Student: The target is a cold shock domain-containing protein from Gammaproteobacteria.

Target sequence: MLTAVLLTSTTSAPADDEDEDEETAEYDSDDFEEGTVKWFNTKKGYGFITRDQGDDIFVHFRNIKGQGRRSLNDGQKVTYVVIEGDKGLQADHVSPLG

Starting nanobody: EVQLVESGGGLVQPGRSLTLSCAASGFSIILYLLGWYRQAPGKQRELVAAIDEDKNTIADSVKGRFTISRDNAKNSIYLQMNSLRPEDTALYYCAAMGSPHYEDDYWGQGTQVTVSS

Structure prediction before any mutation:
């Protein structure tokens, strides 16, 4: 029931902010990698980025920076950070390069 | 009820081949990104291969040795593993992922592959 603790987005929460520190240097520039979108399925909202080192890393549309249903184009250059989880490595904070 | 059932694991000598199978029930595999993950003792789970429609990805560590495929009529995916090495030893999981919502992911229980002399 971890999501039940998520009442912090209202302004009435004076000491609230366990999860709300994303604007301050959560990732510095050294955490970002560059890569190229291998393919992205816009209808299903996921795909893979080929890291410059050669491996492919999973990306979901929710981890692309922006609003709404974000997508990427095949062959697009991107920056991202690598996060680790139950599903292995995933790309996060994905943005177009340039 | 949604299930993913892996089979085909076992103990094999280096240089040999195995084919893993994953049968899905309770959903159609054409709606999901299907993949194989593996986890060796003391290591994090890593993606081995994934397939969506006619596109796929294969981890560089197994590229040229492993091939993923799917059979929509059998609602199944496969991992052909050739030229097996001791470092391929792991518990191999089948997963169905890639819906618009994270909570739609499904995982099998895993099948053990052990490559040893």
């Amino acid at each position: 029931m971890l999501t039940a603790v998520l009442l912090t987005s209202t302004t009435s929460a004076p000491a609230d902010d366990e999860d709300e520190d994303e604007e301050t240097a959560e990732y510095d520039s050294d955490d970002f990698e560059e890569g190229t979108v291998k393919w992205f399925n816009t209808k299903k909202g996921y795909g893979f980025i080929t890291r410059d080192q050669g491996d492919d890393i999973f990306v979901h549309f929710r981890n692309i920076k922006g609003q709404g249903r974000r997508s990427l184009n095949d062959g697009q250059k991107v920056t991202y950070v690598v996060i680790e989880g139950d599903k292995g490595l995933q790309a996060d904070h994905v943005s177009p390069l340039g | 009820e949604v299930q993913l059932v892996e089979s085909g694991g076992g103990l094999v000598q280096p240089g040999r081949s195995l084919t893993l199978s994953c049968a899905a029930s309770g959903f159609s595999i054409i709606l999901y990104l299907l993949g194989w993950y593996r986890q060796a003792p003391g290591k994090q789970r890593e993606l081995v291969a994934a397939i969506d429609e006619d596109k796929n990805t294969i981890a560089d560590s197994v590229k040229g040795r492993f091939t993923i495929s799917r059979d929509n009529a059998k609602n199944s995916i496969y991992l052909q593993m050739n030229s097996l090495r001791p470092e391929d030893t792991a518990l191999y999981y089948c997963a169905a992922m890639g819906s618009p919502h994270y909570e739609d992911d499904y995982w099998g229980q895993g099948t053990q592959v052990t490559v040893s002399s």

Tutor: Every structure and every change in binding discussed here is predicted, not measured.

Student: Numbering each chain sequentially, the first step gives the binder alanine in place of Thr57 and phenylalanine in place of Met97. What happens?

Tutor: Thr57, in CDR2, lies against the target's Phe48 and hydrogen-bonds to its Asp56; Met97, in CDR3, grazes the target's Tyr46 and Lys87. The pair is predicted to boost binding and becomes the baseline. Ala57 keeps both neighbours without the hydrogen bond, Phe97 rests against target Lys87, and the backbone of binder Ile58 now bonds to target Asp56. A smaller residue may let CDR2 settle closer, but neither replacement is tested alone.

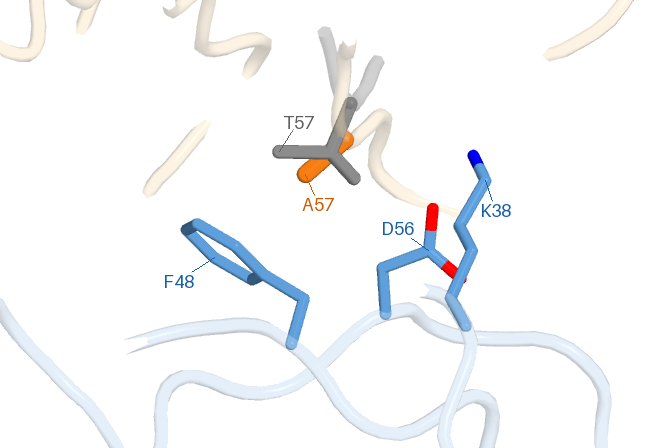
Alanine (orange, new) in place of Thr57 (gray, old), with target Lys38, Phe48 and Asp56 in blue. Each close-up shows one of several predicted models, with close polar atoms joined by dashes; the text follows the consensus of the predictions, so the two can differ.

Student: What about asparagine in place of Phe97?

Tutor: The ring leans on target Lys87. Predicted binding is about the same, so the baseline stays. Asn97 meets the same lysine, suggesting that this contact needs no aromatic ring.

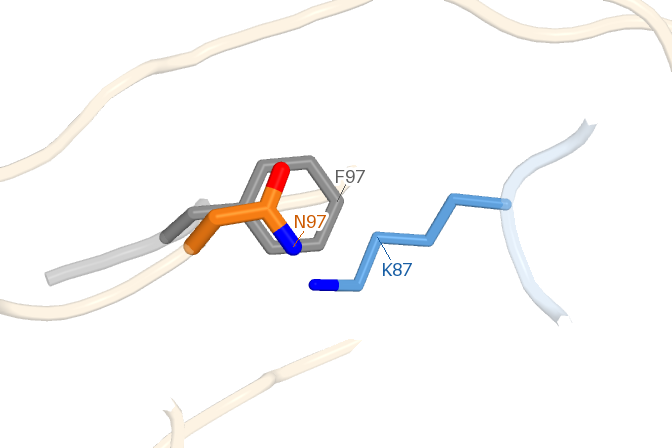
Asparagine in place of Phe97, beside target Lys87.

Student: And isoleucine in place of both Lys55 and Asn56, in CDR2?

Tutor: Lys55 lies against the target's Trp39 and forms a salt bridge with its Asp74, while Asn56 hydrogen-bonds to target Lys38 and Trp39. This step is predicted to diminish binding sharply. No reliable bound structure emerges, so losing the lysine's contacts is only a possible cause.

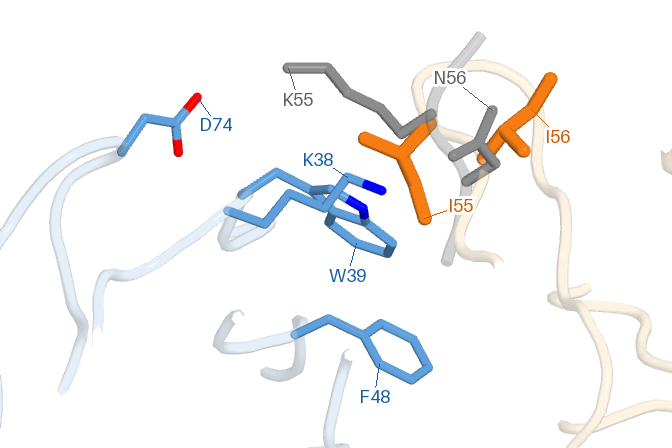
Isoleucine in place of Lys55 and Asn56, overlaid on the baseline pose with target Lys38, Trp39, Phe48 and Asp74.

Student: Next comes threonine in place of Ser99.

Tutor: This CDR3 serine only brushes target Lys44, and the replacement is predicted to diminish binding. Thr99 makes no lasting contact, while binder Asp52 gains a hydrogen bond to target Asn41. The contacts don't explain the loss.

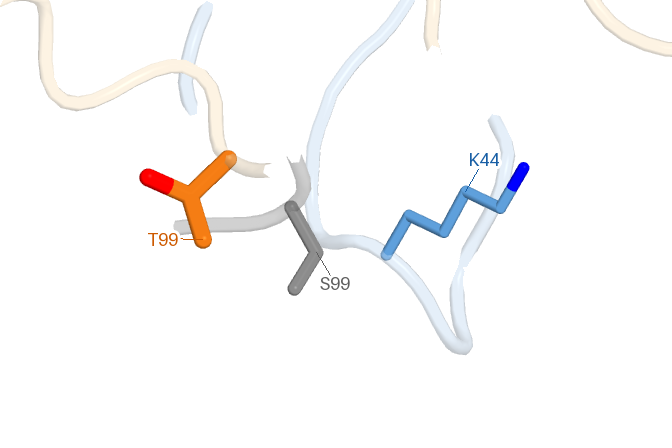
Threonine in place of Ser99, with target Lys44.

Student: How about tyrosine in place of Leu33, isoleucine in place of Asp52 and tryptophan in place of Lys55?

Tutor: Leu33, in CDR1, sits against the target's Tyr46, Phe48 and Phe58. Asp52, in CDR2, pairs with target Lys44, hydrogen-bonds to target Tyr46 and, like Lys55, touches target Trp39. Binding is predicted to diminish greatly, and the binder cannot be placed with confidence. Crowding and lost charge pairs could both contribute.

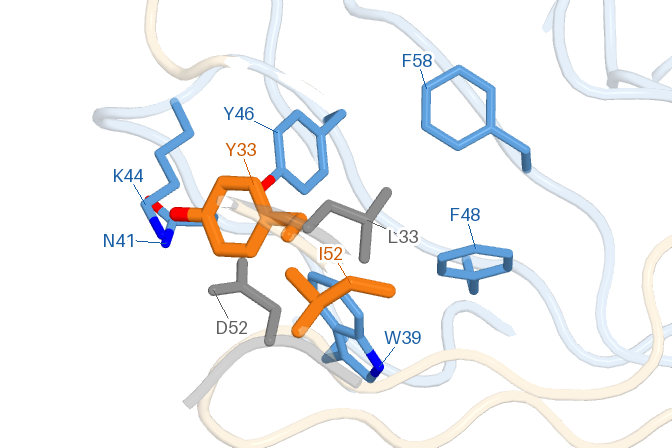
Tyrosine in place of Leu33 and isoleucine in place of Asp52, overlaid on the baseline pose near target Trp39, Lys44, Tyr46 and Phe48.

Student: What does asparagine in place of Asp52 do alone?

Tutor: The aspartate holds that salt bridge to target Lys44 and the hydrogen bond to target Tyr46. Replacing it is predicted to diminish binding severely, leaving no trustworthy pose. Asparagine is nearly the same shape but neutral, so the negative charge probably matters.

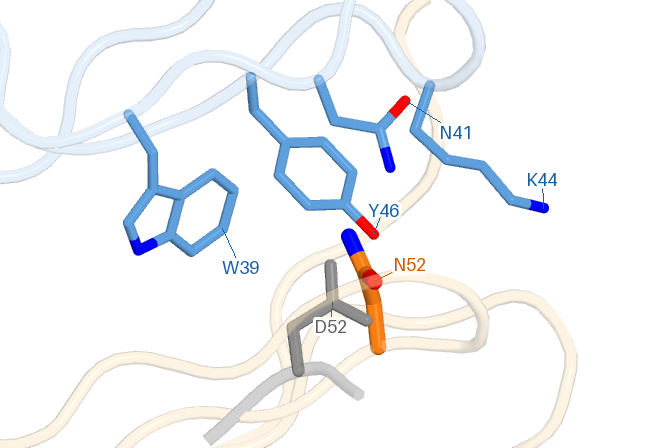
Asparagine in place of Asp52, among target Trp39, Asn41, Lys44 and Tyr46.

Student: And that same replacement with isoleucine in place of Leu31?

Tutor: Leu31, in CDR1, just reaches target Lys44, the partner of Asp52. Predicted binding again diminishes steeply, with the pose uncertain. The missing aspartate is probably enough to account for it.

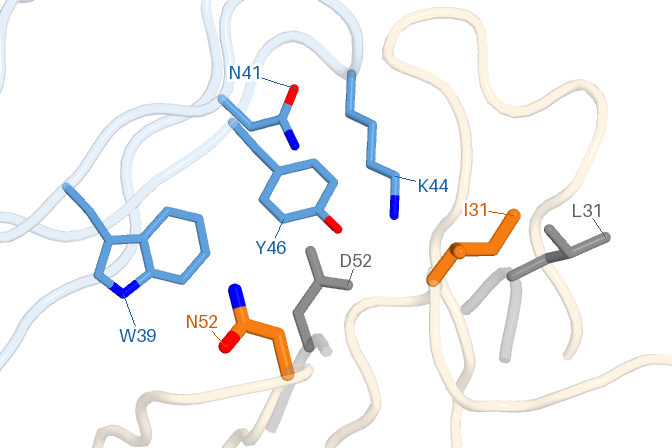
Asparagine in place of Asp52 and isoleucine in place of Leu31, with target Trp39, Asn41, Lys44 and Tyr46.

Student: What follows from phenylalanine in place of Ile58?

Tutor: This CDR2 residue bonds through its backbone to target Asp56. The replacement is predicted to boost binding and joins the baseline. Binder Phe58 adds a backbone-to-backbone hydrogen bond with that aspartate, which also gains a salt bridge to binder Lys63. The ring may help indirectly, by positioning the main chain against the target's strand.

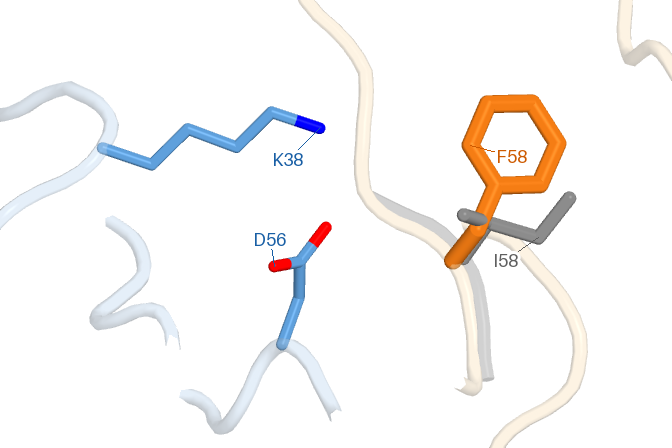
Phenylalanine in place of Ile58, with target Lys38 and Asp56.

Student: Then phenylalanine in place of Tyr32, with leucine in place of Asn56?

Tutor: Tyr32, in CDR1, skims target Tyr46. Asn56 bonds through its backbone to target Lys38 and Trp39, and through its side chain to that lysine. Predicted binding holds level, and the baseline stands. Phe32 still skims the tyrosine and Leu56 keeps both backbone bonds, so the side-chain bond looks dispensable.

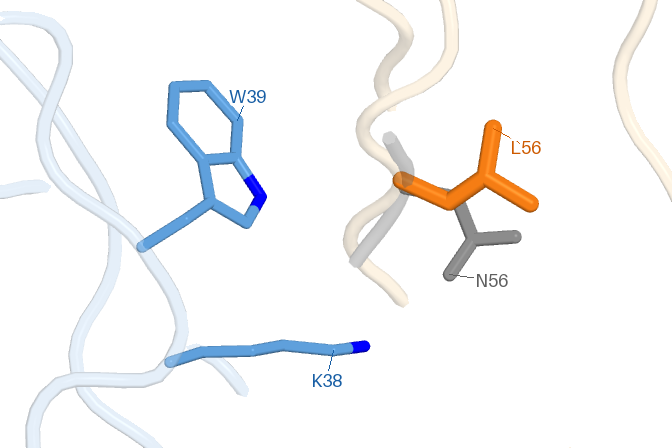
Leucine in place of Asn56, beside target Lys38 and Trp39.

Student: What if CDR2 takes leucine in place of Ala50, arginine in place of Asn56 and histidine in place of Ala57?

Tutor: Both alanines sit against target Phe48, and Asn56 bonds to target Lys38 and Trp39. The combination is predicted to diminish binding greatly. The binder shifts: His57 still meets target Phe48 and Leu50 meets the target's Phe58, but Arg56 has no stable partner, and the binder's Phe58 loses its bonds to target Asp56. The added bulk probably pushes CDR2 out of position.

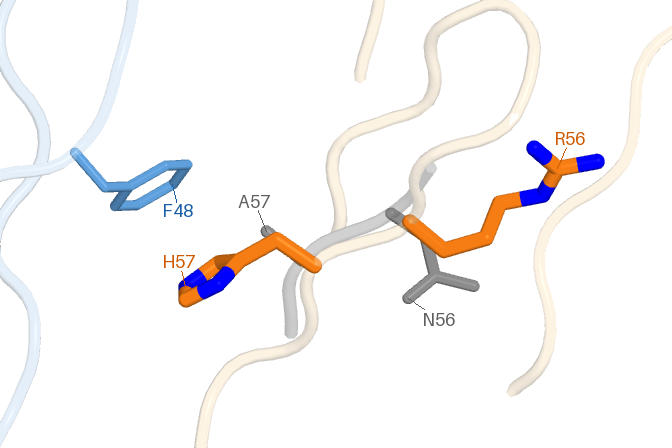
Histidine in place of Ala57 and arginine in place of Asn56 near target Phe48, with the old binder overlaid on the new pose.

Student: How do isoleucine in place of Leu33 and tyrosine in place of Asp105 fare?

Tutor: Leu33 contacts the target's Tyr46, Phe48 and Phe58; Asp105, in CDR3, forms a salt bridge with target Lys87. This step is predicted to diminish binding. In a shifted pose, Ile33 meets target Trp39, Lys44 and Tyr46, while Tyr105 touches target Tyr46 and Lys87 without a charge pair. Binder Asp52 loses its hold on that tyrosine. New hydrogen bonds from CDR1 apparently fail to compensate, and either replacement could be responsible.

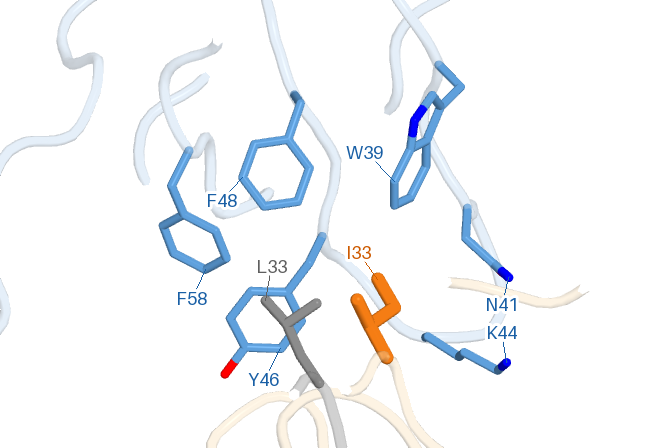
Isoleucine in place of Leu33, with target Trp39, Lys44, Tyr46, Phe48 and Phe58.

Student: And phenylalanine in place of Ala57?

Tutor: The alanine nestles against target Phe48 and Asp56. Binding is predicted to diminish sharply, and no dependable pose results. There is probably too little room for a ring.

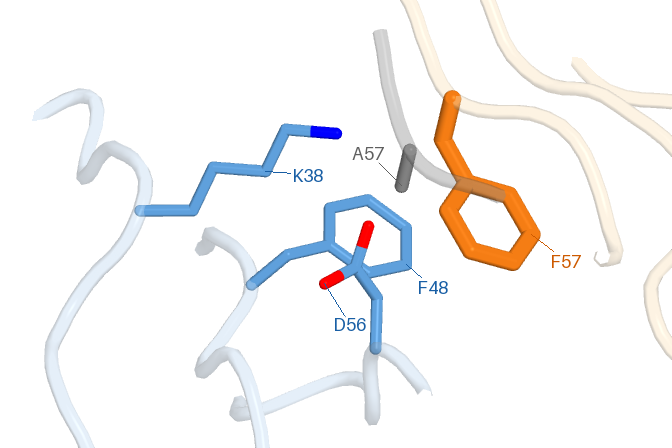
Phenylalanine in place of Ala57, with target Lys38, Phe48 and Asp56.

Student: What about leucine in place of Asn56, with aspartate in place of the binder's Phe58?

Tutor: Both use their backbones, the first to reach target Lys38 and Trp39, the second target Asp56. Predicted binding is essentially unchanged, so neither replacement is kept. Those bonds survive, although Asp58 brings like charges together and binder Lys63 loses its salt bridge. The main chain seems to do much of the work here.

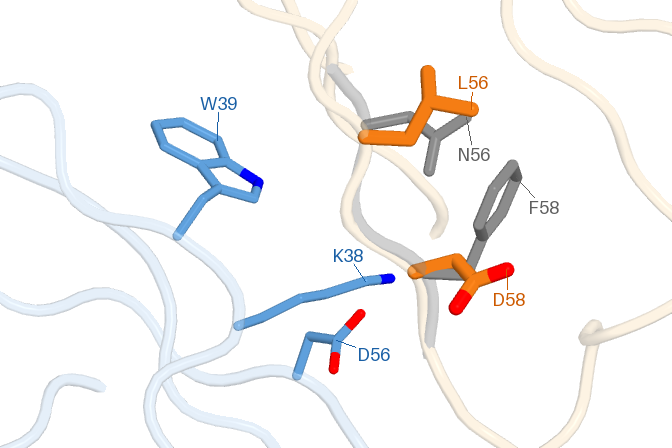
Aspartate in place of Phe58 and leucine in place of Asn56 near target Lys38, Trp39 and Asp56, with the old binder overlaid on the new pose.

Student: Next are glycine in place of Leu31, threonine in place of Asn56 and proline in place of His101.

Tutor: In this baseline neither Leu31 nor His101, in CDR3, has a steady contact, while Asn56 bonds to target Lys38 and Trp39. Together the replacements are predicted to boost binding, and all three carry forward. The Gly31 backbone bonds to target Lys44, Thr56 keeps the backbone bonds, and Pro101 has no settled partner. Binder Asp52 also gains a bond to target Asn41. Glycine's flexibility may help CDR1 approach, but the credit cannot be divided.

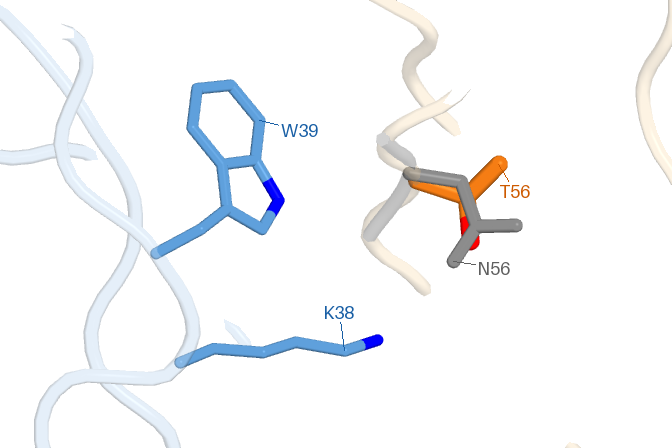
Threonine in place of Asn56, beside target Lys38 and Trp39.

Student: What comes of valine in place of Tyr32 and lysine in place of the binder's Phe58?

Tutor: Tyr32 lightly touches target Lys44 and Tyr46, and Phe58 makes its backbone bonds to target Asp56. The pair is predicted to diminish binding greatly. Lys58 keeps those bonds and Val32 grazes only target Lys44, but binder Lys63 loses its salt bridge, and binder Asp52 loses target Trp39 and Asn41. The new lysine may disturb Lys63, or CDR1 may need a ring at 32 for support.

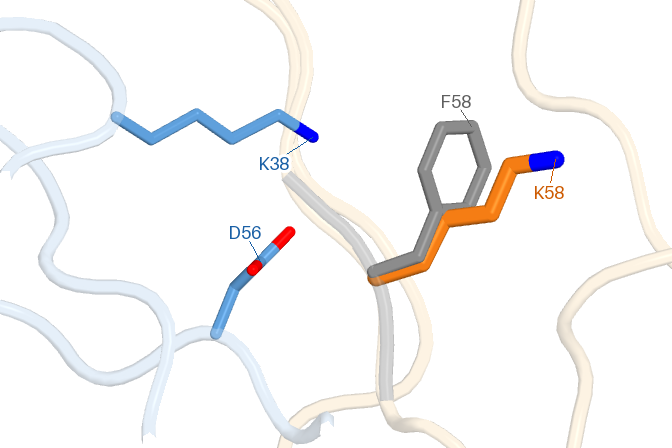
Lysine in place of binder Phe58, with target Lys38 and Asp56.

Student: And phenylalanine in place of Lys55?

Tutor: Here the lysine lies against target Trp39. Predicted binding diminishes drastically, with no reliable pose. Lysine's flexible, positively charged chain may suit the tryptophan ring better than a hydrophobic side chain does, which also fits the steps containing isoleucine or tryptophan here.

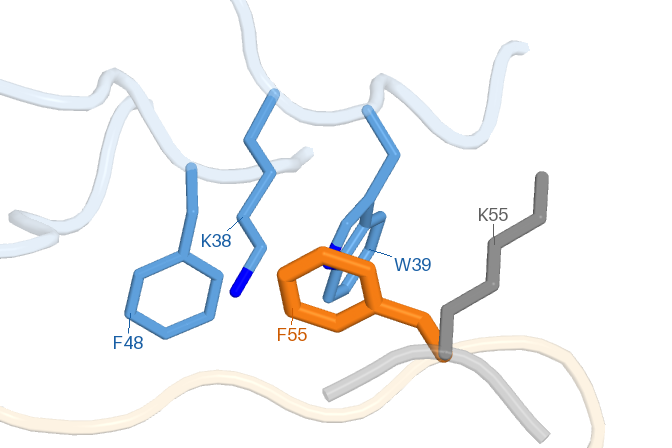
Phenylalanine in place of Lys55, overlaid on the baseline pose with target Lys38, Trp39 and Phe48.

Student: What about threonine in place of Asp52?

Tutor: Asp52 touches the target's Trp39, hydrogen-bonds to its Asn41 and Tyr46, and pairs with its Lys44. The replacement is predicted to diminish binding severely. Thr52 still touches both rings but makes none of the polar links, so filling the space appears insufficient.

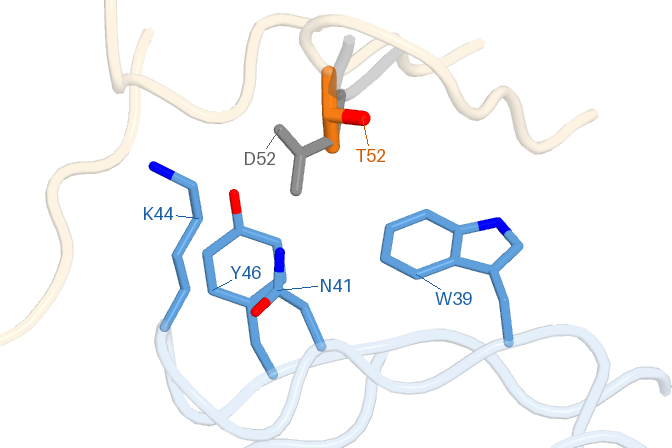
Threonine in place of Asp52, among target Trp39, Asn41, Lys44 and Tyr46.

Student: Which design comes out best overall?

Tutor: The one carrying Gly31, Thr56, Ala57, Phe58, Phe97 and Pro101, which together are predicted to boost binding greatly over the start.

Its sequence: EVQLVESGGGLVQPGRSLTLSCAASGFSIIGYLLGWYRQAPGKQRELVAAIDEDKTAFADSVKGRFTISRDNAKNSIYLQMNSLRPEDTALYYCAAFGSPPYEDDYWGQGTQVTVSS

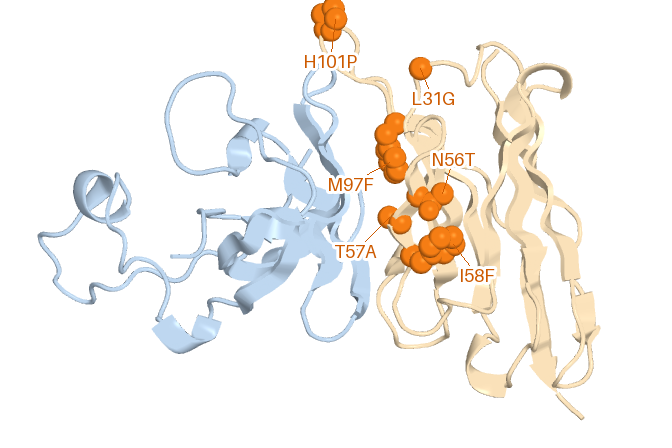
The whole final complex, with the target pale blue, the binder pale orange and side chains that differ from the start as orange spheres.

Student: So what does this target want from a binder?

Tutor: The predictions favor a close fit of CDR2 against the target's aromatic patch. They favor aspartate at binder position 52, pairing with target Lys44, and lysine at 55, against target Trp39. Small alanines at 50 and 57 fit against target Phe48, and leucine at 33 spans the target's Tyr46, Phe48 and Phe58, though positions 33 and 50 are never varied alone.

Binder positions 31, 56 and 58 contribute backbone hydrogen bonds. Position 56 accepts asparagine, leucine or threonine, and at 58 phenylalanine is favored over isoleucine. At 97, phenylalanine and asparagine serve about equally against target Lys87. The predictions argue against a neutral residue at 52, a hydrophobic one at 55 and bulk at 57.